Side-chain swaps in a nanobody against a Clostridium botulinum protein

The target is the head-tail connector protein of Clostridium botulinum.

Target sequence: MAKILTNIEEVKDFINAQYEDDKTITRLIEVAEMYLYNATGIEYDSSNKAAALYCEVLVSDLYDNRVLMDSNKTTVSNKVRFTLQSILLQLKLGGE

Starting nanobody, numbered sequentially along the chain: QVQLQESGGGLVQAGGSLRLSCAVSGSPFRYLIMGWYRQAPGKQREFVASIGSSGLIDYRDSVKGRFTISRDNAKNTVYLQMNSLKPEDTAVYYCNAVQYVYAEDLIEKNYWGQGTQVTVSS

Computed backbone of the complex, before any changes:
């Protein structure tokens, strides 16, 4: 089960993908949560709003750029990268 | 590095069952996207089943209803229960793990086991 983004309909609303298949969005959530863990070494849950925002922003960017399972690299957009870096700093500084 | 070790392959008559296991080490198993692929002689490796960290499961259409993928996070192990086996299921079965790593970009890494032979006699 997803640990941070636990309400798929809220995620679909955030990224404006209300008609998208649940499997597609769930896979992106799994990727985003794994990525955040690998970036921080910390397991967050849904009570951490900054972790939730990080994952939502990452899911949105991956959805817009279509993460392919047979691709070994996906470039995060520069605008989203700055947003993610800012959130990541907040998580590391306060994410005890 | 993620290391994968398959077991449970063998020879079975058509209609029979086998259970494959894949033990995983070298990374937190619970975040990995786990899967099974197979390759018959002279054919390309093909997807069989996957199971994500949230429990999201996908199957190749030809095995749906006959095969069941599962994971045990406490044992760092993924399983493939194969029922109603057919001769066309004969192949080397490979365990796969997908890891996404933090770098300047999102990088997907794939890890593979050595494979285990499944042979279904008619």
């Amino acid at each position: 089960m997803a640990k941070i983004l636990t309400n798929i309909e809220e995620v679909k609303d955030f990224i404006n993908a209300q008609y998208e298949d649940d499997k597609t969005i769930t896979r992106l959530i799994e990727v985003a949560e794994m990525y955040l863990y690998n970036a921080t070494g910390i397991e967050y849950d849904s009570s951490n709003k900054a972790a939730a925002l990080y994952c939502e922003v990452l899911v949105s960017d991956l959805y817009d750029n279509r993460v392919l399972m047979d691709s070994n690299k996906t470039t995060v957009s520069n605008k989203v990268r700055f947003t993610l870096q800012s959130i990541l700093l907040q998580l590391k500084l306060g994410g005890e | 590095q993620v290391q994968l070790q398959e077991s449970g392959g063998g020879l079975v008559q058509a209609g029979g069952s086998l259970r494959l296991s894949c033990a995983v080490s070298g990374s937190p198993f619970r975040y990995l996207i786990m899967g099974w692929y197979r390759q018959a002689p002279g054919k390309q490796r093909e997807f069989v089943a996957s199971i994500g960290s949230s429990g999201l499961i996908d199957y190749r259409d030809s095995v749906k209803g006959r095969f069941t993928i599962s994971r045990d996070n406490a044992k760092n192990t993924v399983y493939l229960q194969m029922n109603s086996l057919k001769p066309e299921d004969t192949a080397v079965y490979y365990c796969n793990a997908v890891q996404y790593v933090y770098a300047e970009d999102l990088i997907e890494k794939n890890y593979w086991g050595q494979g285990t032979q499944v042979t279904v006699s008619s």

All structures and binding outcomes here are computed predictions, and none has been measured.

With arginine in place of Gly52, the binder is predicted to bind the target less readily. The glycine, in CDR2, only grazes the target's Arg27 and Glu30, and the mutant cannot be placed reliably on the target. Arginine could in principle pair with Glu30, but its charge may clash with Arg27. The starting design remains the running best.

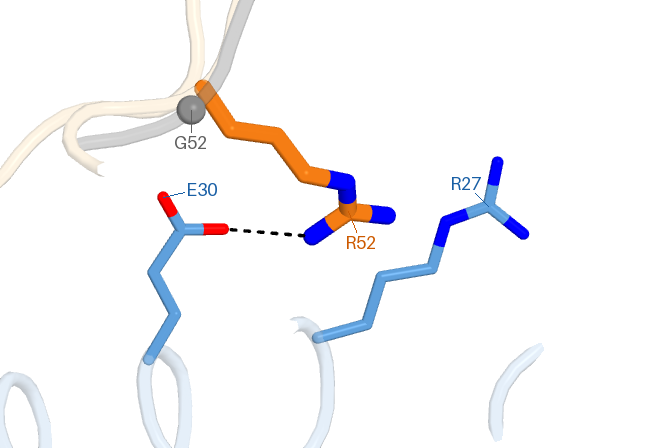
Arginine in place of Gly52 near target Arg27 and Glu30, with the old residue gray, the new one orange and the target's residues blue. Each close-up shows one of several predicted models, with close polar atoms joined by dashes; some don't hold up in repeat predictions, and the text doesn't count them.

For binding to the target, arginine in place of Leu56 is predicted to be strongly detrimental. This CDR2 leucine lies against the target's Lys23, Thr26 and Arg27. The mutant has no dependable bound model, but trading a compact, greasy side chain for a positive one beside two positive neighbors is a plausible cause. Leucine stays.

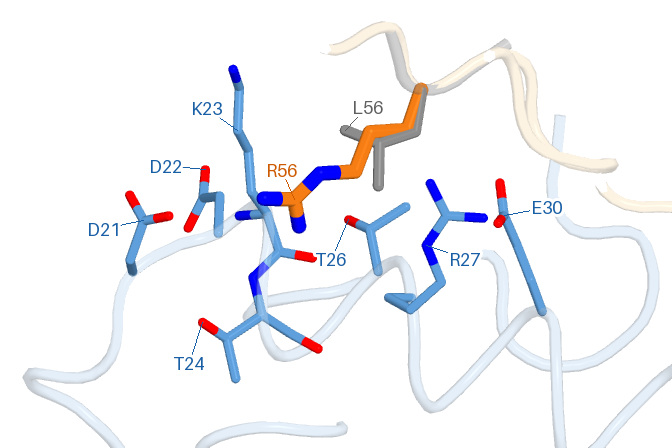
Arginine in place of Leu56, overlaid on the earlier pose, near target Lys23, Thr26 and Arg27.

Engineered into the running best, tyrosine in place of Glu104 and phenylalanine in place of Leu106 leave predicted binding about the same. In CDR3, Tyr104 keeps the backbone hydrogen bond to target Arg81 and also leans against it. Phe106 meets the target's Val31, Leu62 and Thr74, but gives up leucine's contact with Tyr35 and backbone bond with Thr74. The binder's Asp105 loses its salt bridge to Arg81. Gains and losses may cancel, and neither swap is kept.

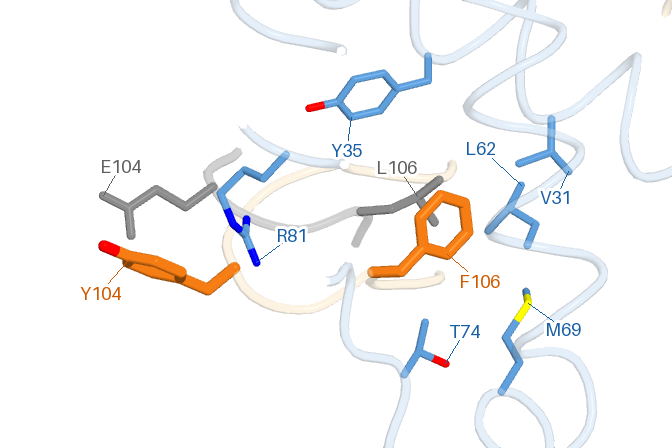
Tyrosine in place of Glu104 and phenylalanine in place of Leu106, with target Val31, Tyr35, Leu62, Thr74 and Arg81.

Given proline in place of Leu56, the binder is expected to bind far less readily. No convincing complex emerges. Proline lacks leucine's reach toward the target's Lys23, Thr26 and Arg27, and it restricts the backbone, so both packing and loop shape may suffer. The swap is dropped.

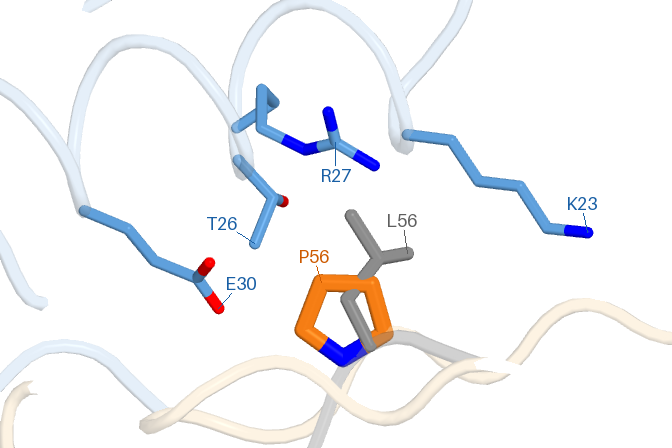
Proline in place of Leu56, with target Lys23, Thr26, Arg27 and Glu30.

Together, phenylalanine in place of Tyr31 and tryptophan in place of Gly52 are predicted to be beneficial. Phe31, in CDR1, keeps tyrosine's contacts with the target's Met34, Tyr37 and Glu43. Trp52 spreads its rings over target Arg27, Glu30 and Val31, where glycine offered almost nothing, and the binder's Asp58 shifts its salt bridge from target Lys23 to Arg27. Filling that space is an appealing explanation, although neither swap is tested alone. Both enter the running best.

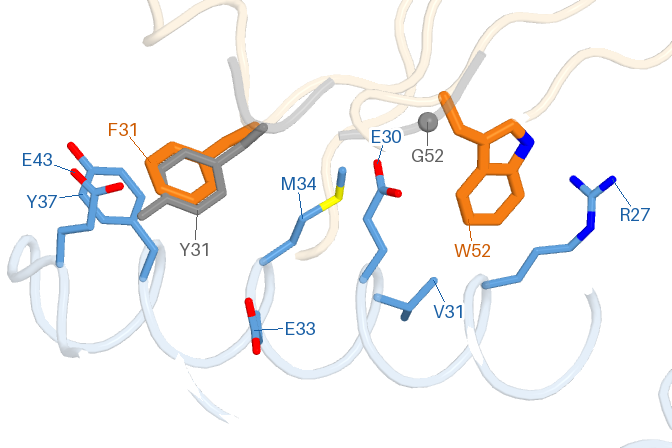
Phenylalanine in place of Tyr31 and tryptophan in place of Gly52, with target Arg27, Glu30, Val31, Met34, Tyr37 and Glu43.

Built into the running best, serine in place of Leu32 and glutamine in place of Asn110 sharply loosen predicted binding, leaving the complex uncertain. Leu32 in CDR1 only brushes target Met34, and Asn110 in CDR3 has no lasting contact, so the interface does not explain the loss. One or both may support the binder's own loops. Both swaps are discarded.

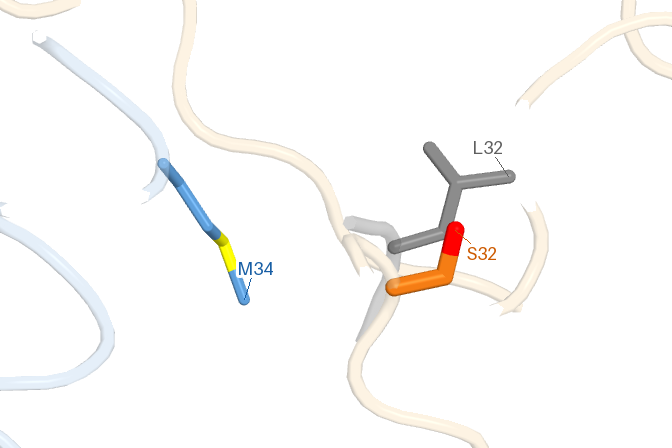
Serine in place of Leu32, with target Met34.

Carrying serine in place of Ile107, the binder is predicted to bind about as before. Either side chain at this CDR3 position only skims target Tyr35, so there seems to be little hydrophobic contact to lose. The running best keeps isoleucine.

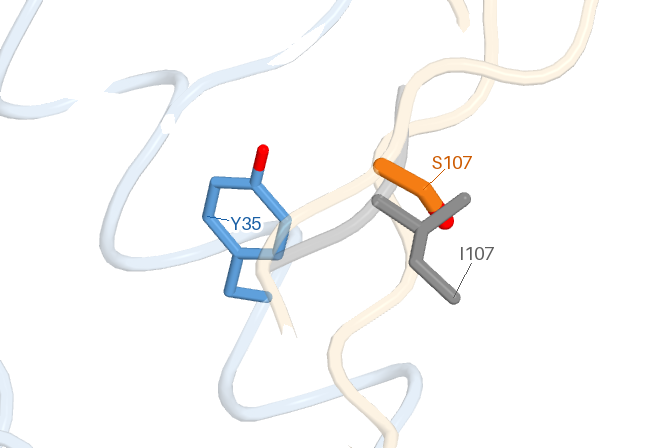
Serine in place of Ile107, with target Tyr35.

For binding, phenylalanine in place of Pro28 is computed to be detrimental. Both residues rest against target Tyr37 from CDR1, while the binder's distant Leu106 loses touch with target Val76. The local contacts offer no clear cause, though proline's rigidity may help shape the loop. Proline is retained.

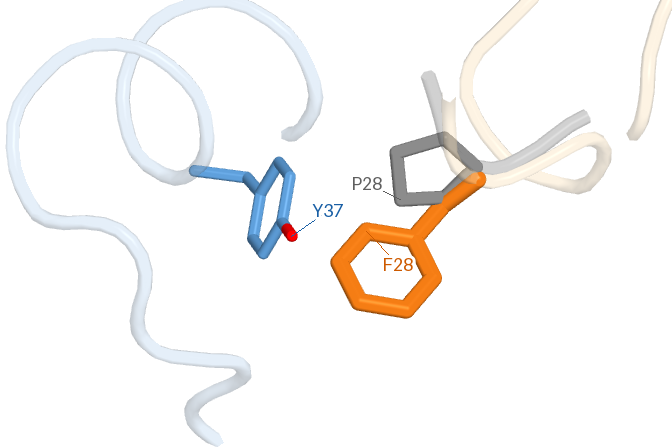
Phenylalanine in place of Pro28, with target Tyr37.

Introduced into the running best, leucine in place of Pro28 and asparagine in place of Ser54 greatly weaken predicted binding. The mutant finds no trustworthy position on the target. It alters both the proline against target Tyr37 and a CDR2 serine that hydrogen-bonds to target Glu30 through backbone and side chain. Either could matter, and neither swap is carried forward.

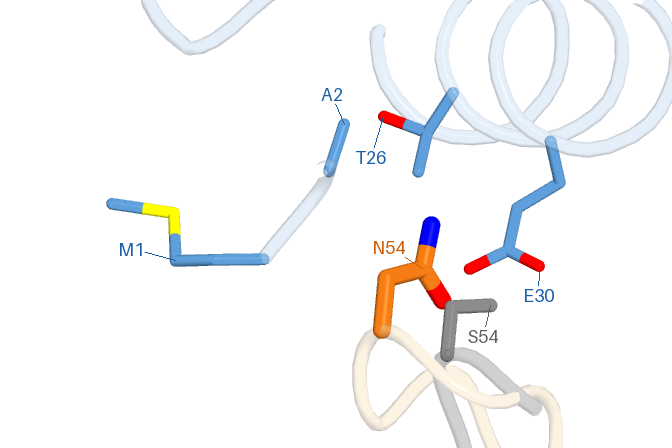
Asparagine in place of Ser54, with target Met1, Thr26 and Glu30.

With asparagine in place of Ser53, the binder is expected to bind much as it did. This CDR2 residue holds target Glu30 through a backbone hydrogen bond, which asparagine preserves. That probably explains the tolerance, and the running best is unchanged.

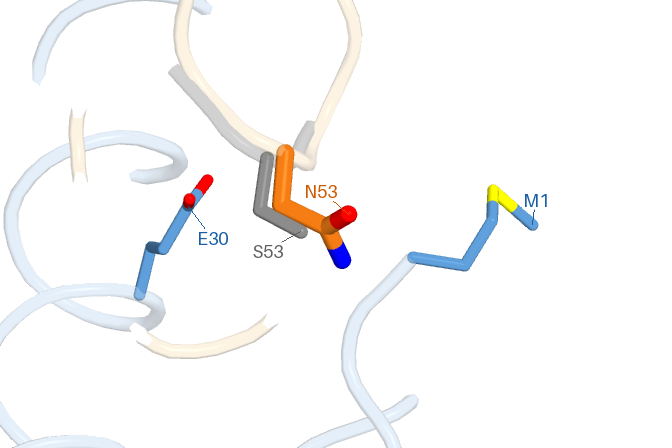
Asparagine in place of Ser53, with target Met1 and Glu30.

As a pair, lysine in place of Arg30 and arginine in place of Trp52 are predicted to be highly detrimental, and the binding arrangement becomes unclear. In CDR1, Arg30 forms a salt bridge with target Glu43, which lysine might maintain. Arg52 replaces the broad rings over target Arg27, Glu30 and Val31 with a flexible, charged chain. Its earlier showing makes it a suspect, but lysine cannot be cleared. Neither is adopted.

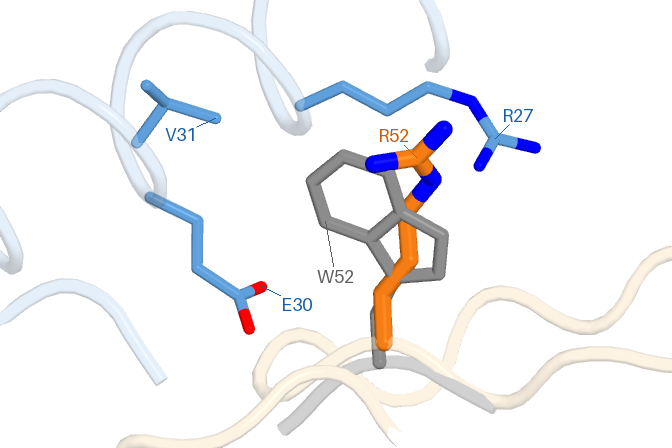
Arginine in place of Trp52, overlaid on the earlier pose, with target Arg27, Glu30 and Val31.

Engineered into the running best, tyrosine in place of Asp58 loosens predicted binding. At this CDR2 position, tyrosine lies along target Arg27 and hydrogen-bonds to it, but aspartate's salt bridge is gone. The binder's Phe31 also slips off target Met34. Charge pairing appears to be worth more here than added surface, and aspartate stays.

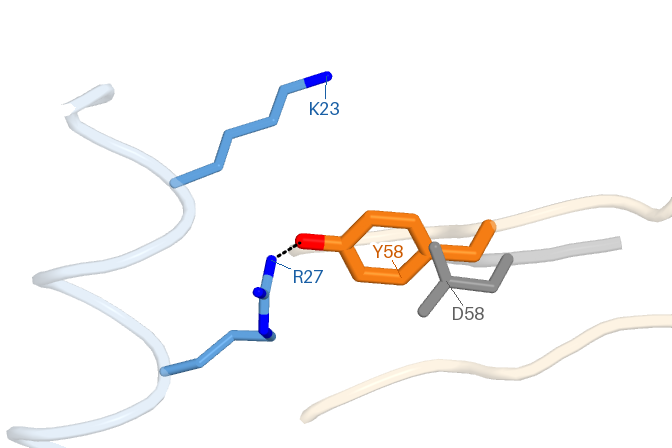
Tyrosine in place of Asp58, with target Lys23 and Arg27.

Given only asparagine in place of Ser54, the binder is predicted to bind less readily. Asparagine still touches target Glu30 but loses serine's hydrogen bonds to it. Its neighbors suffer too: binder Ser53 loses its bond to Glu30, and Leu56 leaves target Thr26. Serine's small size probably lets the loop sit close, so it is kept.

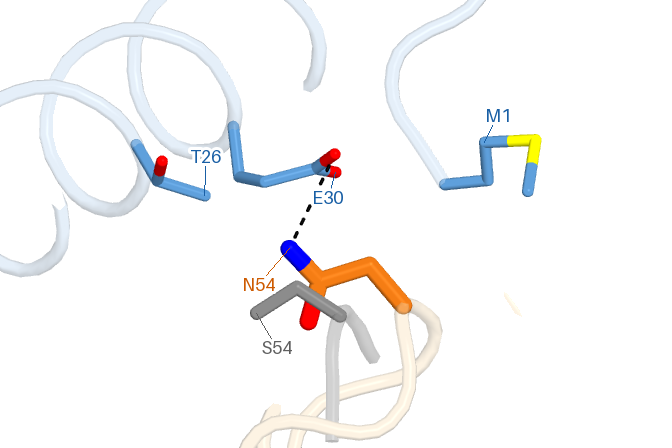
Asparagine in place of Ser54, with target Met1, Thr26 and Glu30.

For binding, serine in place of Trp52 with tyrosine in place of Ser54 is modelled as very detrimental. No credible complex forms. The pair removes the large surface over target Arg27, Glu30 and Val31 and adds bulk where serine bonds to Glu30. Their separate effects are unknown, and both are set aside.

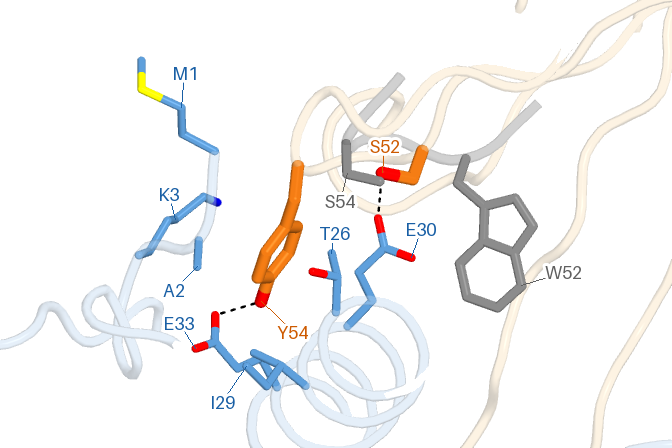
Serine in place of Trp52 and tyrosine in place of Ser54, with target Thr26, Ile29, Glu30 and Glu33.

Added to the running best, asparagine in place of Phe31 and aspartate in place of Glu108 severely loosen predicted binding, and the mutant's placement is doubtful. Phe31 covers the target's Met34, Tyr37 and Glu43, whereas Glu108 in CDR3 hardly reaches target Tyr35. Losing the ring is the likelier cause, though this pair cannot establish it. Neither swap is kept.

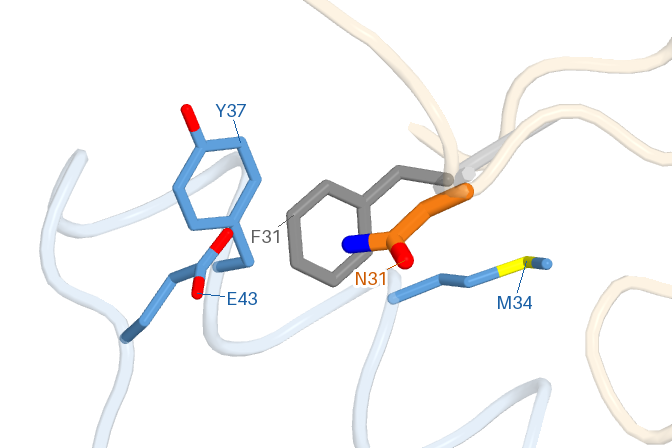
Asparagine in place of Phe31, with target Met34, Tyr37 and Glu43.

With tyrosine in place of Leu106, the binder is predicted to bind more readily. Tyrosine keeps leucine's contacts with the target's Tyr35, Leu58, Thr74 and Val76, extends to Leu62 and Thr75, and hydrogen-bonds to Asp61. This largely hydrophobic site seems to suit a ring with a polar tip, which the earlier phenylalanine lacked, although that mutant carried another swap. Tyr106 joins the running best.

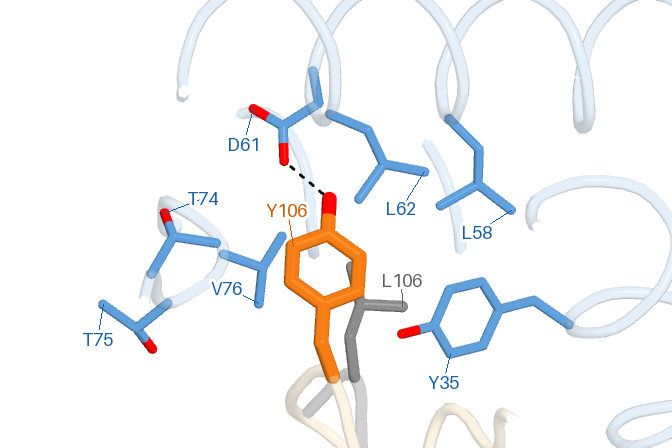
Tyrosine in place of Leu106, with target Tyr35, Leu58, Asp61, Leu62, Thr74, Thr75 and Val76.

For binding, arginine in place of Glu108 is computed to be beneficial. In the running best, glutamate has no stable partner. Arginine lies against the target's Asp70 and Asn72, hydrogen-bonds to the backbone of Asp70, and pairs backbone to backbone with Asn72. Nearby, binder Asp105 gains a salt bridge to target Lys73, and Tyr106 a backbone bond with target Thr74. The swap appears to secure CDR3 along this stretch, and it is carried forward.

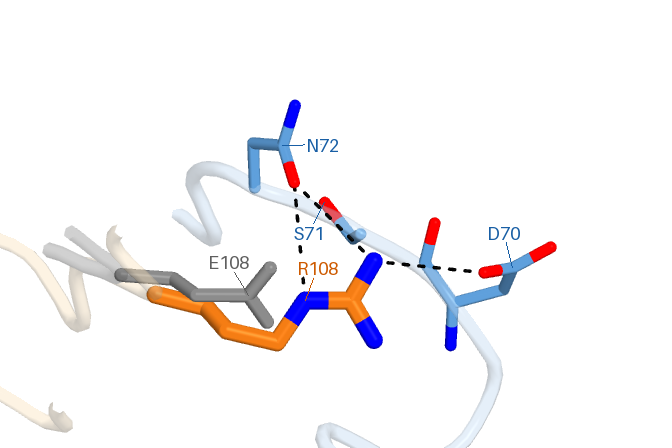
Arginine in place of Glu108, with target Asp70, Ser71 and Asn72.

Engineered into the running best, tyrosine in place of Leu56 weakens predicted binding. The ring touches target Arg27 but gives up Lys23 and Thr26, and binder Asp58 loses its salt bridge to Arg27. Taken with the arginine and proline mutants, this suggests that leucine's particular shape matters here. It stays.

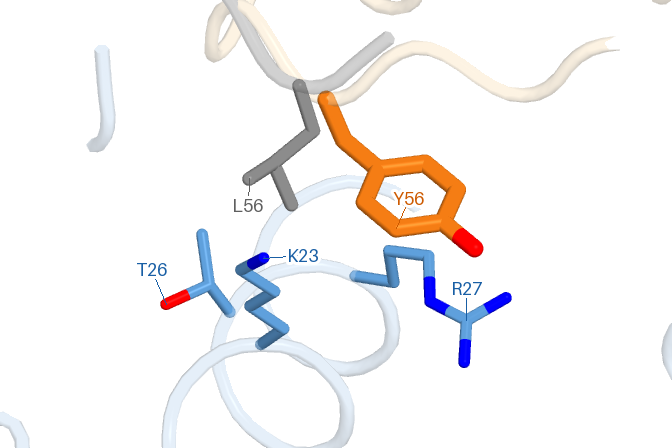
Tyrosine in place of Leu56, with target Lys23, Thr26 and Arg27.

Carrying isoleucine in place of Tyr102, the binder is expected to bind more readily. At this CDR3 position, isoleucine keeps contact with the target's Tyr35 and Val76 but not Leu84. Binder Tyr100 gains contact with target Met69, while Tyr106 and Ile107 shed some packing. The contacts do not clearly explain the gain, though a smaller side chain may let the loop settle. The swap is kept.

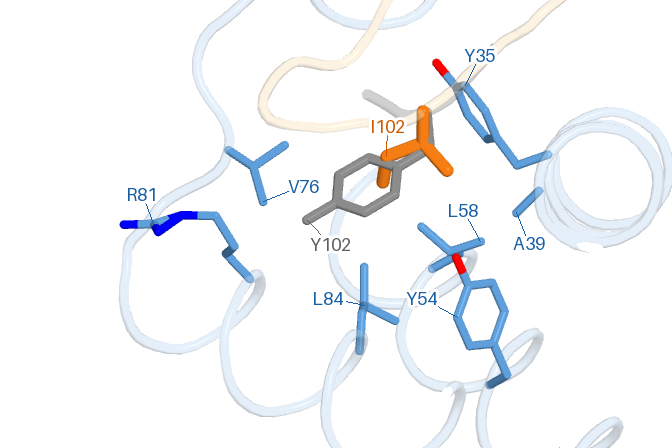
Isoleucine in place of Tyr102, with target Tyr35, Val76 and Leu84.

This mutant is the best overall, combining Phe31, Trp52, Ile102, Tyr106 and Arg108. It is predicted to bind far better than the starting design, with a confidently modelled interface.

Final nanobody: QVQLQESGGGLVQAGGSLRLSCAVSGSPFRFLIMGWYRQAPGKQREFVASIWSSGLIDYRDSVKGRFTISRDNAKNTVYLQMNSLKPEDTAVYYCNAVQYVIAEDYIRKNYWGQGTQVTVSS

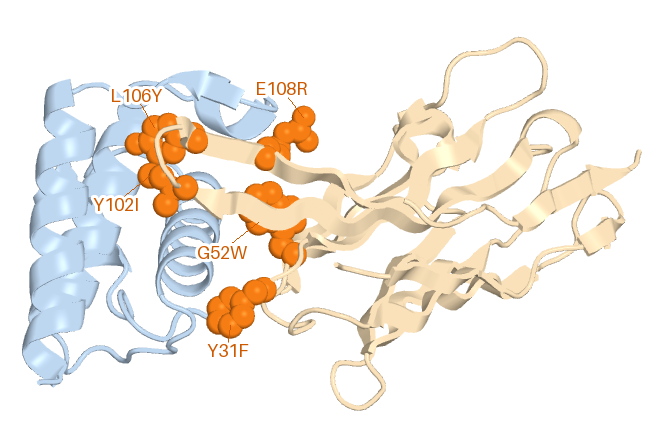
The final complex, with the target pale blue, the binder pale orange and the changed side chains as orange spheres.

Along the target helix running through Arg27, Glu30 and Met34, the predictions favor a mix of packing and precise polar contacts. On the binder, that means an aromatic ring at 31, tryptophan at 52 (adopted together with Phe31), a small serine at 54 bonding to target Glu30, leucine at 56, and aspartate at 58 facing target Arg27. Binder Pro28 rests on target Tyr37, and Arg30 pairs with target Glu43.

In CDR3, they favor a compact hydrophobic residue at 102, tyrosine at 106 reaching target Asp61, and arginine at 108 beside target Asp70 and Asn72. The unchanged Tyr100 spans target Val31, Met34 and Tyr35, while Asp105 pairs with target Lys73. Binder positions 53 and 107 tolerate the swaps tried.

The predictions argue against arginine at 52 or 56, proline or tyrosine at 56, larger residues at 28 and 54, and losing the charge at 58. They also counsel care with binder Leu32 and Asn110, which make little contact yet are costly to swap together.